User: The target is the molybdopterin synthase sulfur carrier subunit from Acidobacteriota: MRTNEKPTSISILFFGATADAVGKREIEIDLVDGATVGGVLEQLKQANPGLGKHKLLFALNEVYVERETEIKEGDTLAVFTAVSGG

The starting antibody Fv is: VH: QVQLVESGPALVKPTQTLTLTCSFSGFSLSISRVRVSWIRQPPGKALEWLALIGRKDNKYYSSSLKTRLTISKDTSKSQVVLTMTNMDPVDTATYYCARLLMSDSPFESPFDLWGRGTLVTVSS VL: QPVLTQPPSASGTPGQRVTISCSGSSSDIGLDGVSWYQQVPGTAPKLLIYGNNIRASGVPDRFSGSKSATSASLAISGLQSEDEADYYCAAGLSGTLYPGVFGGGTKLTVL

Computed backbone of the complex, before any changes:
Amino acid sequence: MRTNEKPTSISILFFGATADAVGKREIEIDLVDGATVGGVLEQLKQANPGLGKHKLLFALNEVYVERETEIKEGDTLAVFTAVSGG
Amino acid sequence: QVQLVESGPALVKPTQTLTLTCSFSGFSLSISRVRVSWIRQPPGKALEWLALIGRKDNKYYSSSLKTRLTISKDTSKSQVVLTMTNMDPVDTATYYCARLLMSDSPFESPFDLWGRGTLVTVSS
Amino acid sequence: QPVLTQPPSASGTPGQRVTISCSGSSSDIGLDGVSWYQQVPGTAPKLLIYGNNIRASGVPDRFSGSKSATSASLAISGLQSEDEADYYCAAGLSGTLYPGVFGGGTKLTVL
């Protein structure tokens, strides 16, 4: 019996200016094993140069995390910008 | 029509387990920006947040009550269920279910729609 | 320990302006996304303000919200008799994206 290893599948939610820069409010992506939040953010900036014009904030599953945090199957990453004057 | 309705009202005895069902319509928990929450209010007292559940089965509980609470969902039935163990007369309250909707910023995520509430009385 | 503090009561006469404060008891409470709810006796809470200063749909512009470094405020101008209600603020613990803390509530009396 052949086994298939599935890539990590995650949801990314964009808010405000980050949604405008990407043109979508949500995407799903597949990632290689061991991917980190920081790695995903750089991937997104490369695919969407407009994101690089903002200081990005992020949270994994509604909790602020470090860029080095590993992403797991089914995770949700929120990407947004600081509130003005913040 | 967008609404949430709590089951009940209920009368439970001390030490029993409370089970409340929130039935909602006009929206779905399959929407990633939607959460459903339970909030209670003892008679004449303040609102107290209890629990929250979202699409990816991400669950959050009040730290003071987390050992007594379980929240679950059935997305196909548009229902969210709260279970609270070891009920005591101090748990007598109106229990609300409410929708939390994430908007243009996660910081702007209010309880934008509330059920009518259901009275739970814990007596001897 | 994490507490949102509101005055237990407030009052005003028709046509006047009333403010209700909301302050965190510790650095663990984030004031970046305070929301305000009105509860008329015998009814469920209703959203008034979110994101500190954004009015919910259908809320009159005489309701407004603001924030300083240490507190948030709800202001009601042109006070009317139907504004007599309980008012609650809500905010989240720092490090989270959901409101998990309610203030103690303020009973507003219109004299």

Where do they meet?

Advisor: The site spans target strands carrying F15, E26 and F80, and loops carrying R25, E62, Y64 and V83. Binder residues take H: or L: for the heavy or light chain, target residues have no prefix, and numbering is sequential along each chain. All structures and binding effects here are computational predictions, not measurements. Each step is compared with the reference, the best design so far.

User: What happens with H:R35->D and H:P106->V?

Advisor: The pair ranks lower and has no reliable pose. In the reference, H:R35 in CDR-H1 forms a salt bridge with E62, and H:P106 in CDR-H3 rests against F15 and F80. Aspartate may repel E62, and valine may reshape the loop.

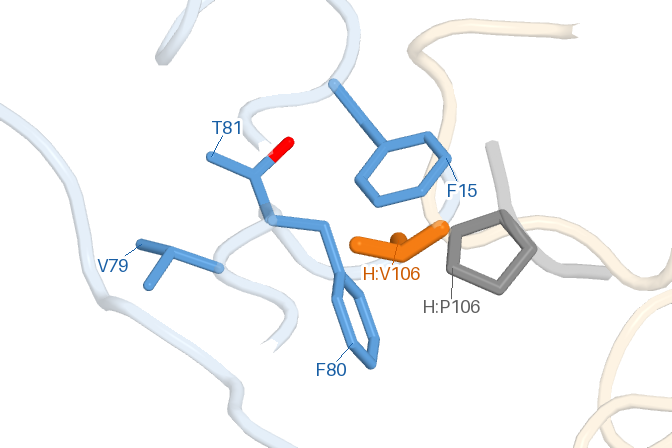
H:P106->V is laid onto the earlier pose near F15 and F80, with the old side chain gray, the new one orange and target residues blue. These views use one predicted model apiece and draw its polar contacts as dashes; only those that persist from model to model count as bonds in the text.

User: And H:R33->L, H:R35->Y and H:Y60->L?

Advisor: This variant scores below the reference, and its placement is uncertain. H:R33 normally hydrogen-bonds to the backbone of F14 and R25, while H:Y60 in CDR-H2 bonds to E62 and the N61 backbone. Leucine side chains can do neither, and tyrosine cannot form the salt bridge.

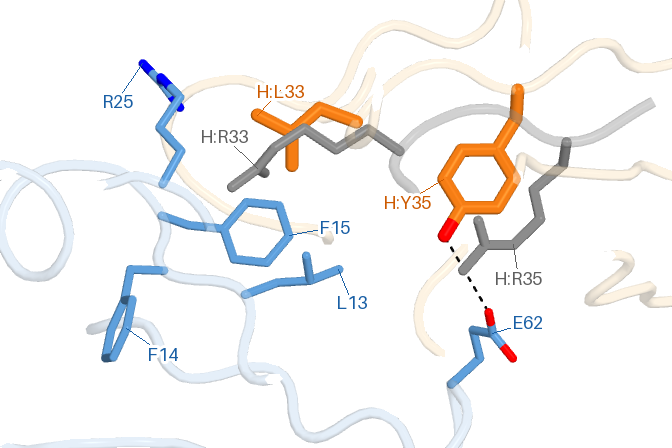
H:R33->L and H:R35->Y are shown with F14, F15, R25 and E62.

User: How about H:R33->N, H:F111->L and L:D32->N?

Advisor: The modelled interaction gets weaker, with no dependable pose. Only H:R33 has steady target contacts beforehand. Asparagine removes its like-charge pairing with R25 but may be too short to reach the target backbone.

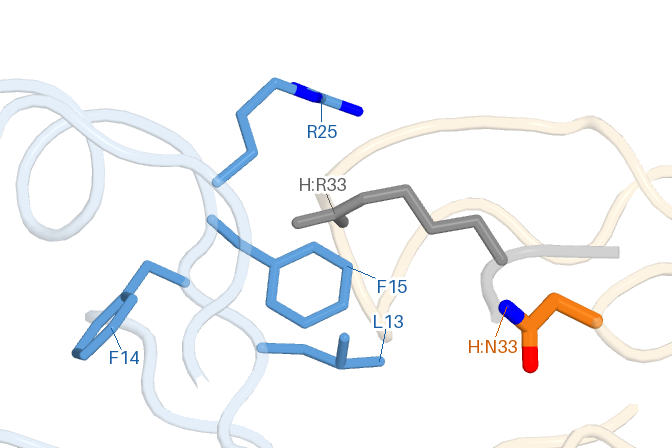
H:R33->N is laid onto the earlier pose beside F14, F15 and R25.

User: What about H:R33->N with H:Y60->H and L:T96->S?

Advisor: The combination is computed to be unfavorable, and its pose is unresolved. L:T96 only grazes E62 and Y64, so shortening the two hydrogen-bonding heavy-chain residues is the likelier cost.

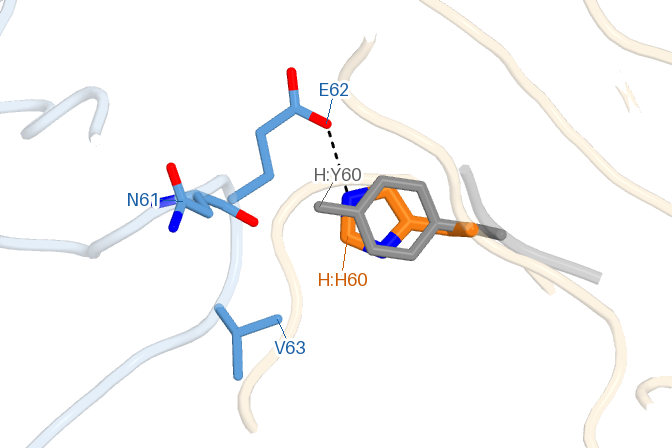
H:Y60->H is shown with N61, E62 and V63.

User: What do H:I31->D and H:M102->I do?

Advisor: They score about level with the reference, which stays. H:31 has no steady contact either way. Isoleucine keeps methionine's contact with F15 and adds E62. Possibly offsetting this, H:R33 loses its F14 bond and its packing against R25, and H:R55 loses its salt bridge with E26.

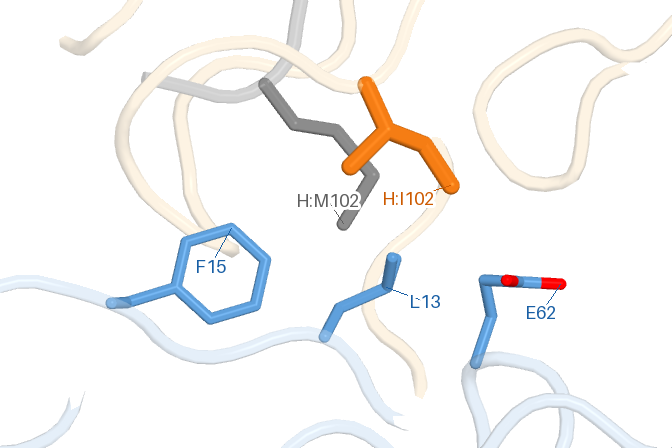
H:M102->I is shown with L13, F15 and E62.

User: And H:R35->N with L:Y98->K?

Advisor: This design is predicted to bind more weakly and cannot be placed with confidence. L:Y98 only brushes E62 in the reference. Neutral asparagine gives up the salt bridge, and the new lysine apparently does not compensate.

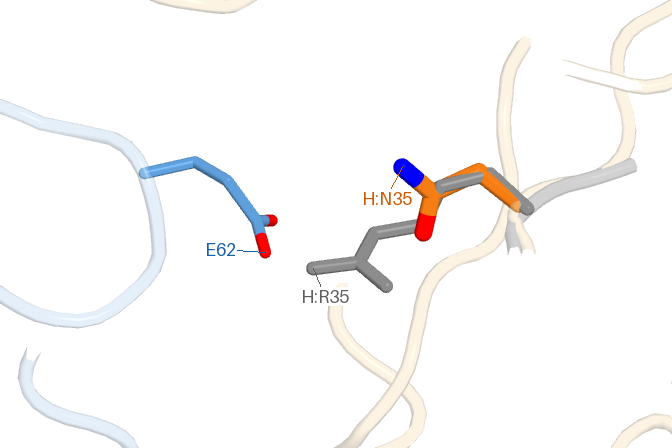
H:R35->N is laid onto the earlier pose next to E62.

User: How do H:P110->G and L:G95->N fare?

Advisor: They rank higher and become part of the reference. H:110 in CDR-H3 stays clear of the target, and L:95 in CDR-L3 keeps its backbone-to-backbone bond with Y64. Elsewhere, H:S32 settles against L13 and L:Y98 against E62, while H:N58 loses its E62 bond. The benefit may come indirectly, through loop shape.

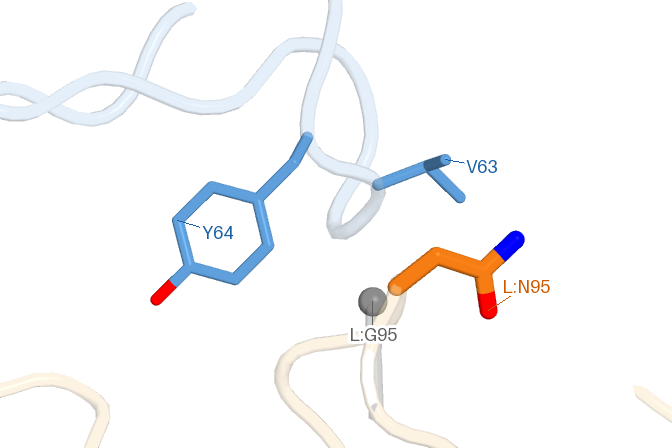
L:G95->N is shown with V63 and Y64.

User: What about H:M102->I, L:G92->A and L:G100->Q?

Advisor: The trio scores above the reference and is carried forward. H:102 still lies against F15, and neither light-chain position makes steady contact before or after. H:N58 regains its E62 bond, while H:F107 leaves Y64. Replacing glycines might steady CDR-L3, but no single substitution can be credited.

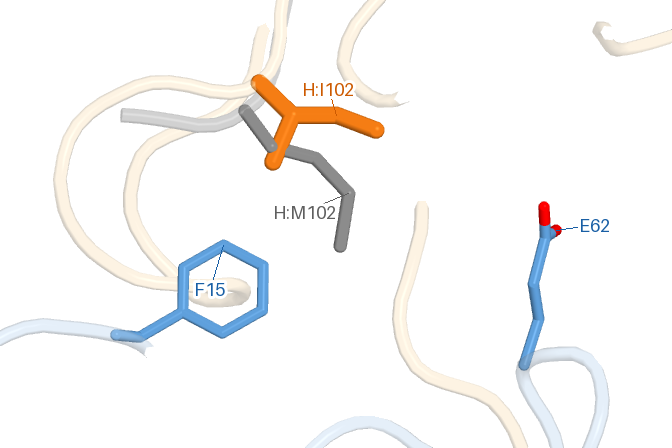
H:M102->I is shown with F15 and E62.

User: And H:I102->F, H:S105->L and H:F107->G?

Advisor: The modelled interaction gets much weaker. Glycine loses the packing of H:F107 against F80 and V83, H:F102 only skims F15, and H:L105 makes merely glancing contacts. New polar links, H:K56 to E28 and H:Y60 to E62, do not rescue it, suggesting that this nonpolar patch needs close cover.

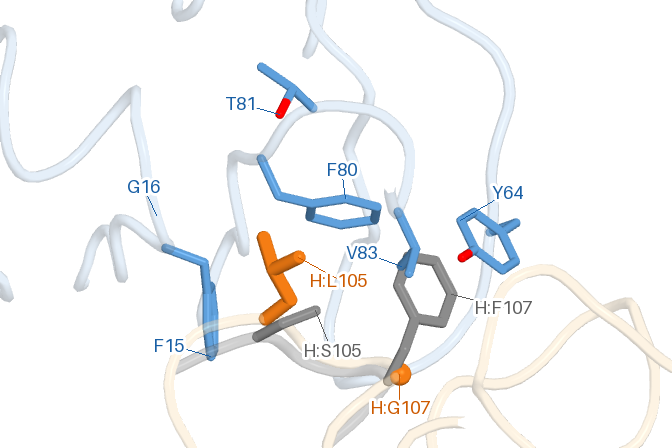
H:S105->L and H:F107->G are shown with F15, F80, T81 and V83.

User: What does H:R35->H do alone?

Advisor: It ranks about the same and is not kept. Histidine trades the salt bridge for a hydrogen bond and close contact with E62, while H:K56 pairs with E28 and H:Y60 leans on N61. A well-placed donor may therefore suffice here.

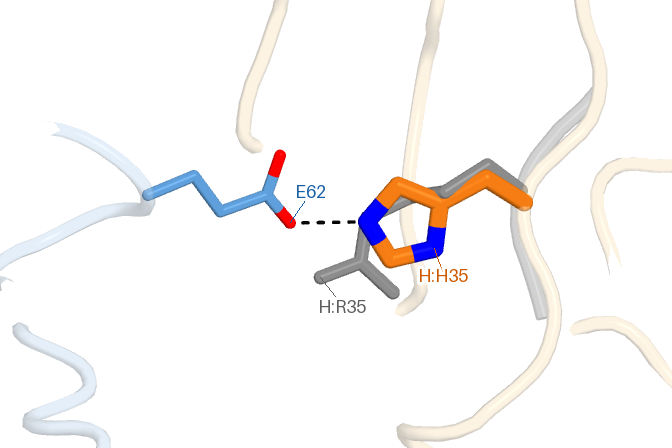
H:R35->H is shown with E62.

User: How about H:Y60->W and L:N95->D?

Advisor: The pair scores far below the reference. Tryptophan keeps the N61 backbone bond and E62 contact, and aspartate keeps the Y64 backbone bond. H:S32 loses L13 and H:N58 loses E62, but H:K56 and H:D104 gain salt bridges with E28 and R25. These contacts do not explain so large a drop.

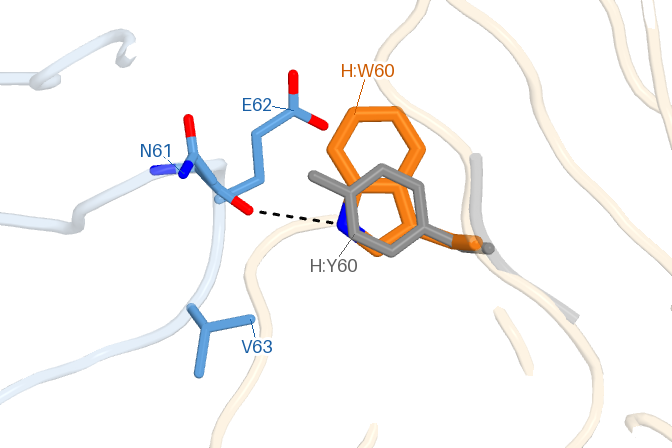
H:Y60->W is shown with N61, E62 and V63.

User: And H:Y60->F?

Advisor: It is predicted to bind more tightly and becomes the reference. Without the hydroxyl, the N61 backbone bond disappears, and the ring sits against V63 as well as E62. That nonpolar fit seems worth more than the hydrogen bond.

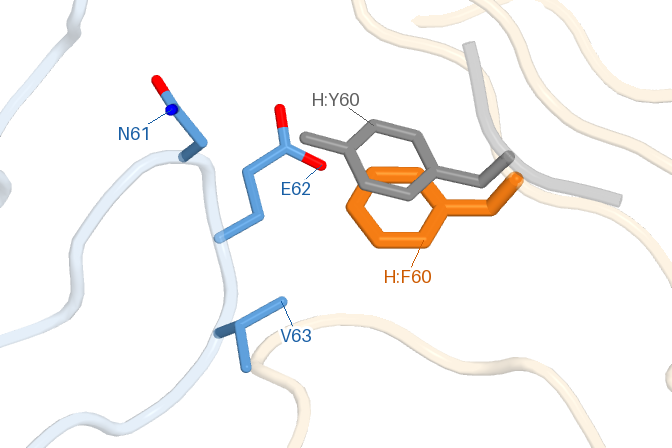
H:Y60->F is shown with N61, E62 and V63.

User: What about H:F60->Y with H:D104->G?

Advisor: This ranks far lower. Tyrosine restores the N61 bond and gives up V63, undoing the previous gain. H:104 keeps its backbone bond with G16, but glycine may add a cost by loosening CDR-H3 or removing a negative charge near R25.

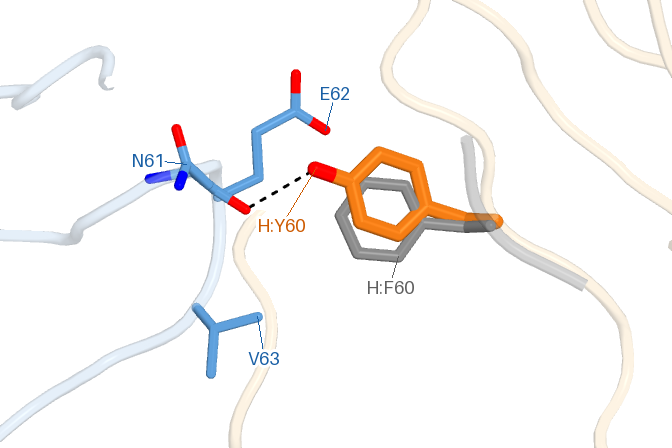
H:F60->Y is shown with N61, E62 and V63.

User: What happens with L:L31->R?

Advisor: It is computed to be unfavorable. The leucine in CDR-L1 has no steady target contact, whereas arginine reaches Y64. The contacts leave the decline unexplained, but they show that touching more of the target need not help.

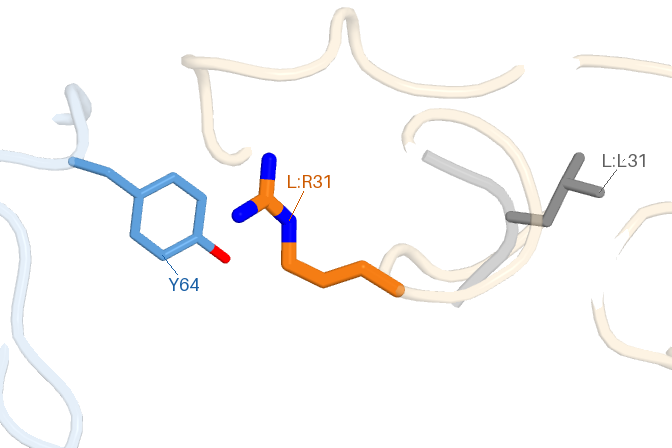
L:L31->R is shown beside Y64, with the old binder laid onto the new pose.

User: And H:R55->Y with H:N58->V?

Advisor: The modelled interaction gets stronger, and both CDR-H2 substitutions are kept. Tyrosine replaces the E26 salt bridge with a hydrogen bond, lies against L13, E26 and T76, and bonds to E62 through its backbone. Valine gives up asparagine's E62 bond and nestles against N61. Broader packing plausibly explains the gain, though the two effects cannot be separated.

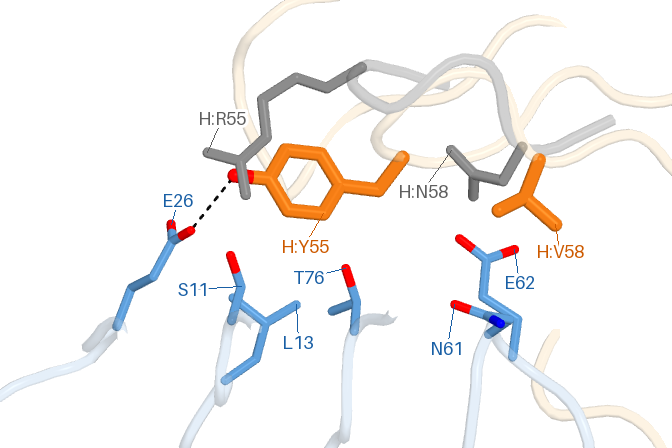
H:R55->Y and H:N58->V are shown with L13, E26, N61, E62 and T76.

User: Which design is best overall?

Advisor: That one, which ranks far higher than the start and has a confidently predicted interface. It carries H:R55->Y, H:N58->V, H:Y60->F, H:M102->I, H:P110->G, L:G92->A, L:G95->N and L:G100->Q.

Its sequence is: VH: QVQLVESGPALVKPTQTLTLTCSFSGFSLSISRVRVSWIRQPPGKALEWLALIGYKDVKFYSSSLKTRLTISKDTSKSQVVLTMTNMDPVDTATYYCARLLISDSPFESGFDLWGRGTLVTVSS VL: QPVLTQPPSASGTPGQRVTISCSGSSSDIGLDGVSWYQQVPGTAPKLLIYGNNIRASGVPDRFSGSKSATSASLAISGLQSEDEADYYCAAALSNTLYPQVFGGGTKLTVL

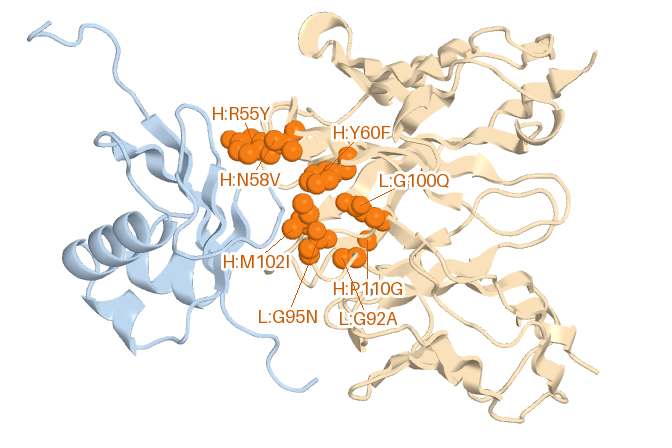
The whole final complex is shown with the target pale blue, the binder pale orange and side chains that differ from the start as orange spheres.

User: What does this target want from a binder?

Advisor: The predictions favor nonpolar cover over F15, F80 and V83, supplied by H:P106 and H:F107, with L:L97 spanning A59, E62, Y64 and F80, although that leucine is never varied. In CDR-H2 they favor phenylalanine at H:60 against V63, and the pairing of tyrosine at H:55 with valine at H:58.

Around this packing, they favor a donor for E62 at H:35, either arginine or histidine, and the long H:R33 reaching the F14 backbone. Backbone bonds from H:104 to G16, L:95 to Y64 and L:97 to E62 complete the interface.

The predictions argue against arginine at L:31. On the less direct evidence of combined substitutions, they also disfavor shortening H:R33, placing aspartate, asparagine or tyrosine at H:35, putting glycine at H:104 or H:107, and pairing tryptophan at H:60 with aspartate at L:95.